The target is an MmcQ/YjbR family DNA-binding protein: MTYERFRRLCLAQPEAEQVETWGEATFRVRGRIFAIASPEGQSVSLKASLDDQAGLVAMDPKTFSPSAYTGRFGWVRVRLAGLGVELGEKLVRNAWERTAPRRLVGQNARRR

Starting antibody Fv, each chain numbered sequentially: VH: EVQLVESGGGLIQPGGSLRLSCVVSGFNLSSKVMSWIRQAPGKGLEWVSVIYRKGKTNYADSVKGRFTISRDSSQNTLYLQMNSLRAEDTAVYYCARIGLIIDAWGQGTLVTVSS VL: DIQMTQSPSPLSASVGDRVTITCQASQDISDDFNWYQQKPGKAPKLLIHDAADLPAGVPSRFSGSGSGTDFTFTISSLQPEDIATYYCQQIYKDSLTFGGGTKVEIK

The two are predicted to dock like this:
Amino acid sequence: MTYERFRRLCLAQPEAEQVETWGEATFRVRGRIFAIASPEGQSVSLKASLDDQAGLVAMDPKTFSPSAYTGRFGWVRVRLAGLGVELGEKLVRNAWERTAPRRLVGQNARRR
Amino acid sequence: EVQLVESGGGLIQPGGSLRLSCVVSGFNLSSKVMSWIRQAPGKGLEWVSVIYRKGKTNYADSVKGRFTISRDSSQNTLYLQMNSLRAEDTAVYYCARIGLIIDAWGQGTLVTVSS
Amino acid sequence: DIQMTQSPSPLSASVGDRVTITCQASQDISDDFNWYQQKPGKAPKLLIHDAADLPAGVPSRFSGSGSGTDFTFTISSLQPEDIATYYCQQIYKDSLTFGGGTKVEIK
């Protein structure tokens, strides 16, 4: 997918906002970061778990890798050209759910 | 494979000027946000300055108007021009690659400002 | 400038003790906050990212908590290799400030 499509997926999450920090686009819920992207970059970083990161890398190592330095925290680096829209939506939603306050996650699930 | 090597430190009198250099390898300097961070002997860490990918700069209030950060992307070298030096500028100066964390540091170069 | 007030400094404790270090920010910085460990003669190393995120390979006795203005770093059971100076750092909205540091000593 494109950077702009990825950006729109992030901003579609409840209470999501884009904040530029040190030249990176950070996508945040209640101030906490769930995704990081550079407009010039072909890759993004998404908050996940160490288990999910390992699974994604094993499935498609050309598209998924541990994020540099933050990969030890369970962040996954994603090459956007290899990322499909359906999987991208799931990964962005999961990153948001891992980051958002529990009450907000519960409210979002019940309103769907 | 990422290396940052500072140089240009030394002993200088108050009011003097000094230029620090940081030669980087293992990455393209202009693709990253770069910073100078200093540590006075036996004291804590203090951020000094930053240069963004597109060349915008910012400074700590304690050095504004006296220090200038710059780079030469063709030589992969970051600079800190320090003018009107004061005793409180005495520190080890680190070159750093910065983002949401500081993910690479140089070894530091000592600047001593003493009469 | 966002000020980071770190306490205590210094700190002396026995092996096996629970050690707690605090940082207070002069304004709300959300979770844009890290902890670093610095051993003598070395550059600092990242220990905790985003206030509470502990990387794989960092011992589980280290933890961080807090958000907004009040942040806490804890060593659940102090070990001899934990002798170091610990720094908090904020990175909120292209601002970067370190705390004054906490030198942790055994005894």

All structures and binding changes here are computed predictions, not laboratory measurements.

Consider heavy Y52→D/I101→L, which tends to worsen predicted binding. In the starting design, heavy Y52 lies against target W22 and heavy I101 against target Y69. The mutant cannot be placed reliably. Trading an aromatic ring for a charge beside tryptophan is a plausible cost, but the two mutations are not separated.

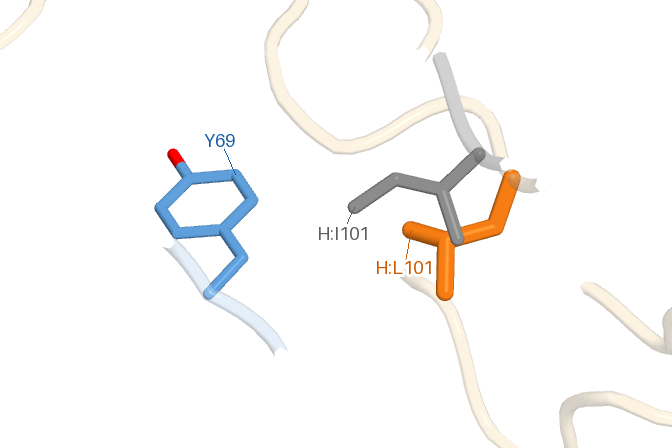
Heavy I101→L beside target Y69, with the old side chain gray, the new one orange and the target blue. Throughout, dashed lines are the polar contacts of just the one model drawn; the description keeps to bonds found in a majority of the models.

As a result of light D32→L/S95→N, predicted affinity is lost. Light D32 forms a salt bridge with target R28, which leucine cannot do, while light S95 only grazes target W22. With no dependable pose for the mutant, the bridge is only a suspected cause.

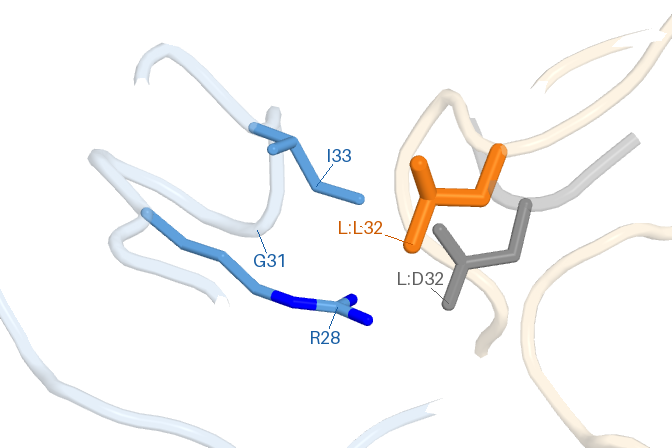
Light D32→L near target R28, G31 and I33.

The light P55→L mutant is set against the starting design, and its modelled binding is superior. Proline rests on target R72 and F73, whereas leucine only skims target A68 through G71. Light H49 and D53 leave target F73, and light H49 and heavy L100 meet target Y69, so the benefit may be indirect. The mutation is kept.

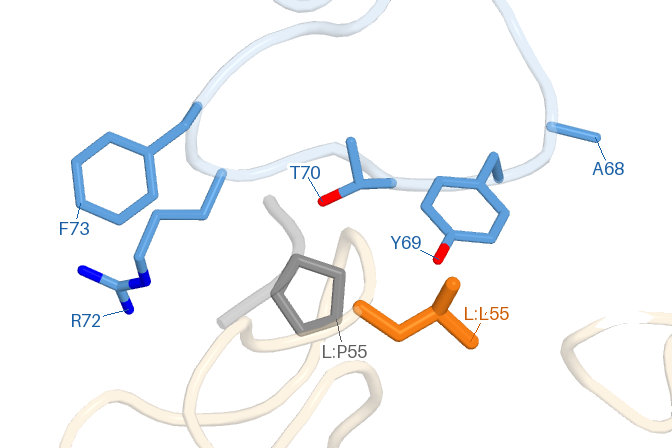
Light P55→L near target Y69, R72 and F73.

Consider heavy K32→Y/V33→F/I98→T/G99→F, which tends to improve predicted binding. Of the old residues, only heavy I98 has a firm contact, with target W22. In a shifted pose, heavy Y32 meets target A68 and Y69, and both phenylalanines cover target W22 and E24, with heavy F99 also reaching target Y69. Heavy T98 stays on target W22 and, like heavy F33, hydrogen-bonds through its backbone to target Y69. Enclosing the target's two aromatics probably helps, and all four mutations are carried forward.

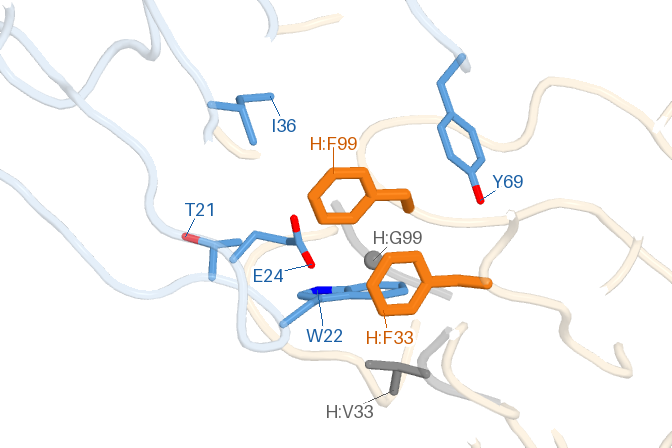
Heavy G99→F/V33→F near target W22, E24 and Y69.

As a result of heavy R53→N, computed affinity falls. Arginine pairs with target E24, while the shorter, neutral asparagine finds no lasting partner. Heavy T98 and I101 also lose their hold on target Y69, suggesting that the salt bridge steadies neighbouring contacts.

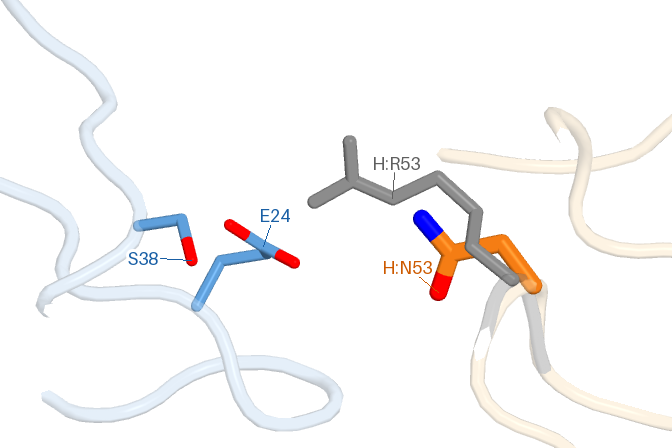
Heavy R53→N near target E24 and S38.

The heavy I101→S/light D32→L mutant is set against the best design so far, and its predicted binding is far inferior. No reliable pose emerges. The mutations remove a hydrophobic side chain from target Y69 and F73 and an acid from target R28. Light D32→L again accompanies a loss, though again with another mutation.

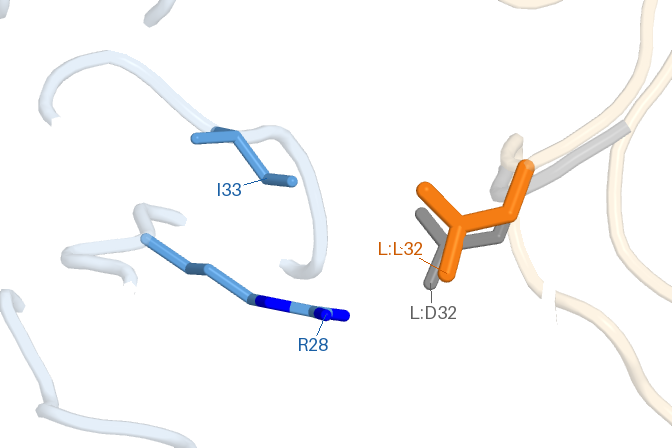
Light D32→L near target R28 and I33.

Consider heavy F99→W/light L55→F, which tends to weaken modelled binding. Tryptophan retains the contacts with target W22, E24 and Y69 and adds I36. Light L55, by now seated against target R72 and F73, gives way to a ring that reaches only F73. Extra bulk does not pay in this combination.

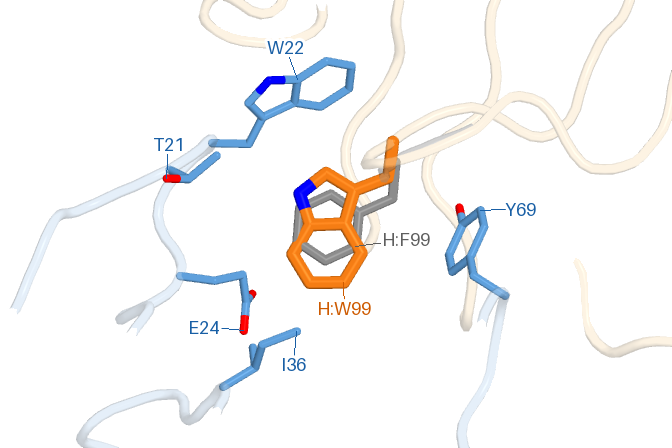
Heavy F99→W among target W22, E24, I36 and Y69.

As a result of heavy K54→L/light Y92→F, predicted affinity is essentially neither gained nor lost. Heavy position 54 exchanges a salt bridge with target E40 for contact with target P39, so that bridge seems replaceable. Either ring at light position 92 only brushes target T21 and W22. Neither mutation is kept.

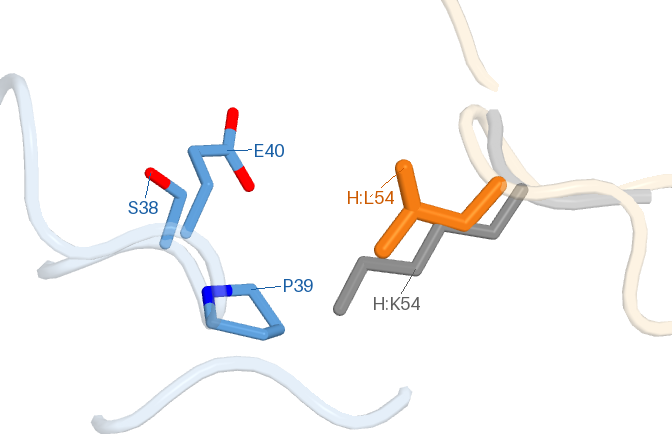
Heavy K54→L near target S38, P39 and E40.

The heavy Y52→S mutant is compared with the best design so far, and its computed binding is far inferior. Tyrosine lies against target W22, but serine makes no stable contact. Light D94 also leaves that tryptophan, and heavy K54 parts from target E40. New contacts from heavy V50, F99 and L100 do not compensate, which suggests that the ring is an important wall around target W22.

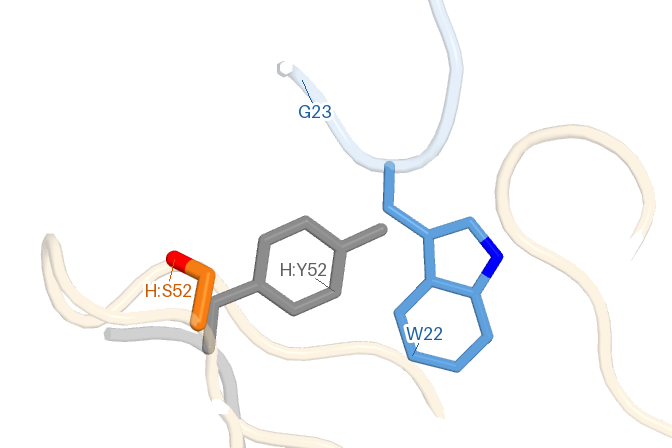
Heavy Y52→S beside target W22 and G23.

Consider light L55→K, which is predicted to worsen binding greatly. Lysine still touches target F73 but puts a positive charge near target R72, where leucine offers nonpolar contact. Heavy F99 gains target I36, while heavy T98 loses its hydrogen bond to target Y69. Repulsion is a likely contributor.

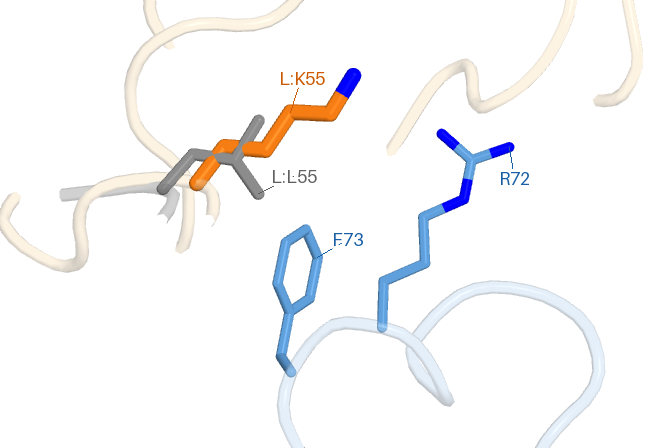
Light L55→K beside target R72 and F73.

As a result of light D31→W/A52→R, modelled affinity is gained. Light position 31 gives up its salt bridge with target R32, instead lying across target G31 and R32 and hydrogen-bonding to the backbone of target R30. Light R52 reaches target R32, as alanine does not, despite their like charges. A new bridge from light D50 to that target arginine may offset the repulsion. Both mutations are kept.

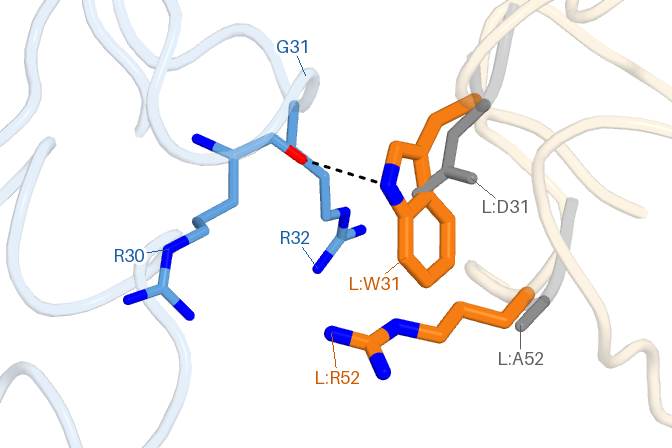
Light D31→W/A52→R near target R30, G31 and R32.

The mutant combining heavy F99→L with light L54→A/L55→A/L96→A is set against the best design so far, and its predicted binding is far inferior. Heavy position 99 loses target I36, light position 55 loses target R72, and heavy D103 loses its hydrogen bond to target Y69. Light position 54 still grazes target F73, and light position 96 still meets target W22. Four smaller side chains probably leave a looser fit.

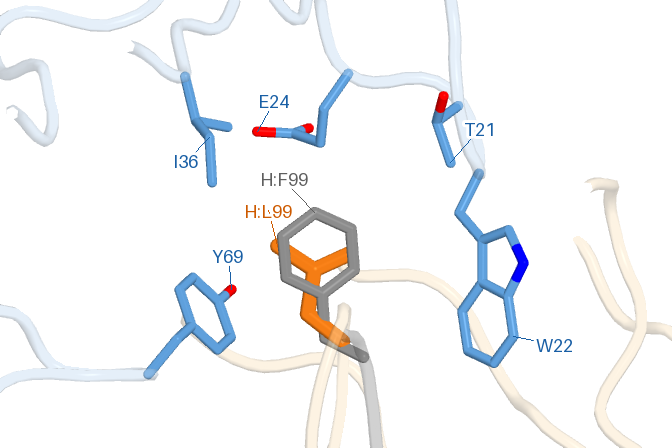
Heavy F99→L among target W22, E24, I36 and Y69.

Consider light D50→Y, which sharply worsens computed binding. The salt bridge with target R32 gives way to a backbone hydrogen bond and contact with target I33. Heavy V50 and light K93 lose contacts with target W22, although light D94 gains one, and heavy D103 loses its bond to target Y69. The acid may be needed to balance light R52 and target R32.

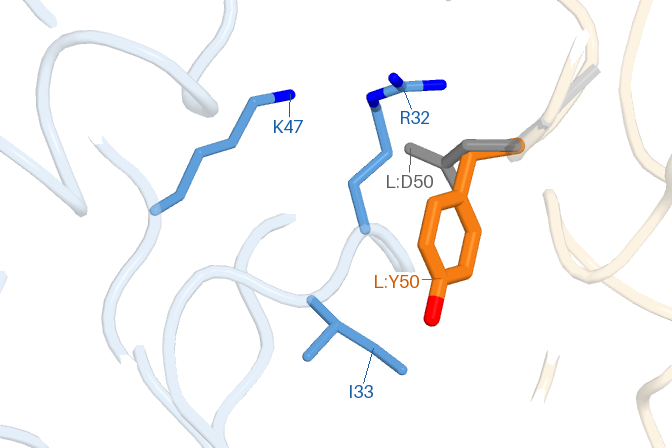
Light D50→Y near target R32, I33 and K47.

As a result of heavy I101→V/D103→G with light L54→F/L55→V, predicted affinity is lost. Heavy position 101 moves from target Y69 to F73, and glycine gives up the aspartate's packing and hydrogen bond with target Y69. Heavy T98 loses its bond there too, although heavy F33 gains contact. Light F54 drifts off target F73, while light V55 keeps it but loses target R72. A thinner grip on this patch may explain the decline.

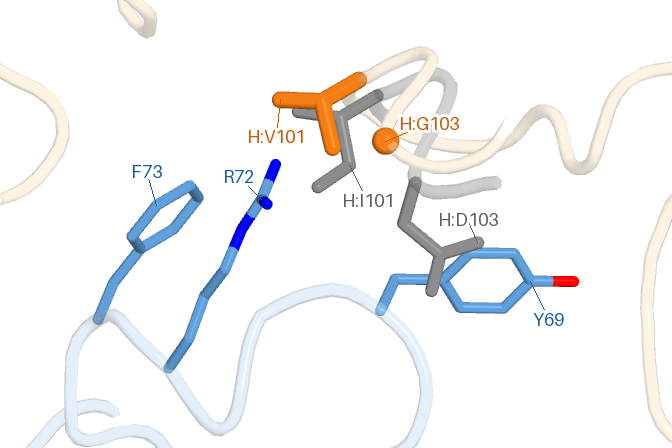
Heavy I101→V/D103→G near target Y69, R72 and F73.

The heavy Y32→I/V50→P/Y52→V/F99→P mutant is compared with the best design so far, and its modelled binding is far inferior. The original residues together touch target W22, E24, I36, A68 and Y69, and the mutant has no trustworthy placement. Three rings disappear, and two prolines may distort the backbone.

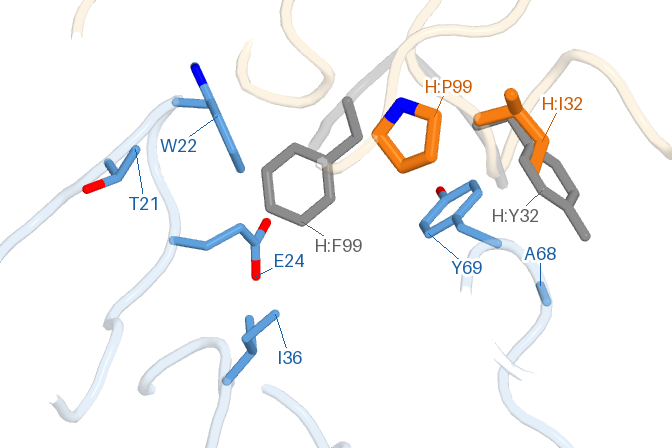
Heavy F99→P/Y32→I near target W22, A68 and Y69.

Consider heavy L100→V/light A56→H, which tends to improve predicted binding. Leucine rests on target I33, whereas valine only skims target I33 and T70. Histidine loses alanine's faint contact with target L50 and R72. Heavy T98 and I101 gain contact with target W22 and F73 respectively, but heavy D103 loses its hydrogen bond, and light D50 and D53 lose bridges to target R32 and K47. The contacts do not clearly explain the gain. Both mutations are kept.

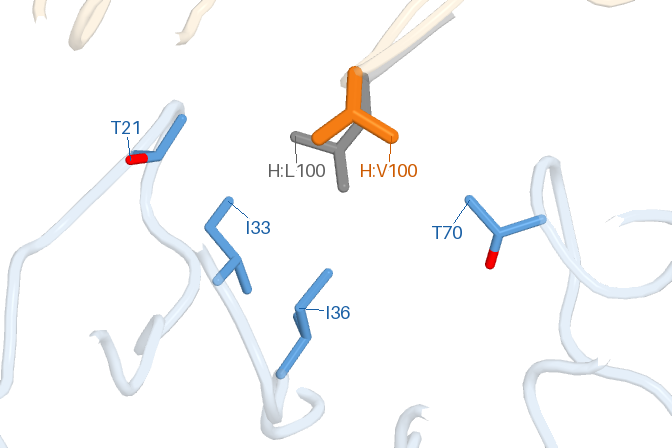
Heavy L100→V near target I33, I36 and T70.

As a result of light S30→R/H56→A, computed affinity falls. Serine's hydrogen bond to the backbone of target G31 becomes simple packing, and neither residue at light position 56 holds the target. The light D50 and D53 bridges return and light I91 bonds to target W22, but heavy T98 and I101 lose their recent gains. Either mutation could be responsible.

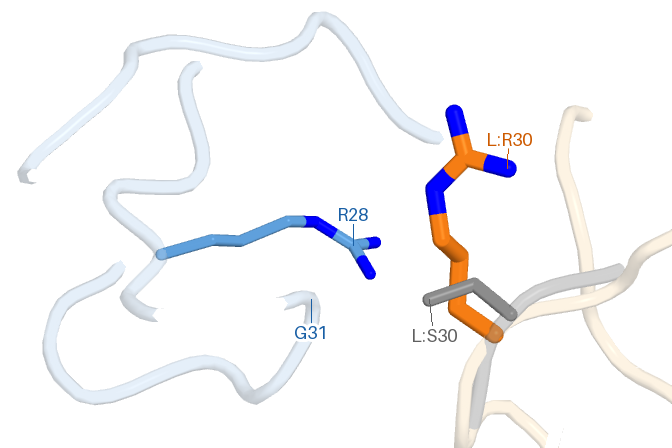
Light S30→R near target R28 and G31.

The best design overall carries heavy K32→Y/V33→F/I98→T/G99→F/L100→V and light D31→W/A52→R/P55→L/A56→H. It has a confidently modelled interface and is predicted to bind far better than the start.

Final sequence: VH: EVQLVESGGGLIQPGGSLRLSCVVSGFNLSSYFMSWIRQAPGKGLEWVSVIYRKGKTNYADSVKGRFTISRDSSQNTLYLQMNSLRAEDTAVYYCARTFVIIDAWGQGTLVTVSS VL: DIQMTQSPSPLSASVGDRVTITCQASQDISWDFNWYQQKPGKAPKLLIHDARDLLHGVPSRFSGSGSGTDFTFTISSLQPEDIATYYCQQIYKDSLTFGGGTKVEIK

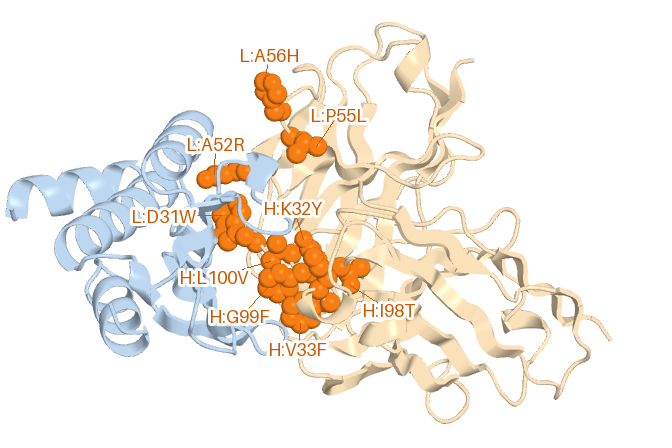
The whole final complex, with the target pale blue, the binder pale orange and side chains that differ from the start as orange spheres.

The predictions favor a binder that encloses target W22 and Y69 with aromatic and nonpolar side chains. Heavy Y52 has the clearest individual support, while the rings at heavy positions 32, 33 and 99 are supported as a group with heavy T98. Heavy I101 and D103 add to the cover over target Y69, and leucine suits light position 55, beside target R72 and F73.

Around this core, they favor arginine at heavy position 53 for target E24, an acid at light position 50 near target R32, and probably an acid at light position 32 for target R28. Light W31 and R52 help as a pair at target R30 to R32. They disfavor removing the heavy Y52 ring, shrinking several core side chains together and placing lysine at light position 55. Salt bridges alone are a poor guide, since some disappear while predicted binding holds or improves.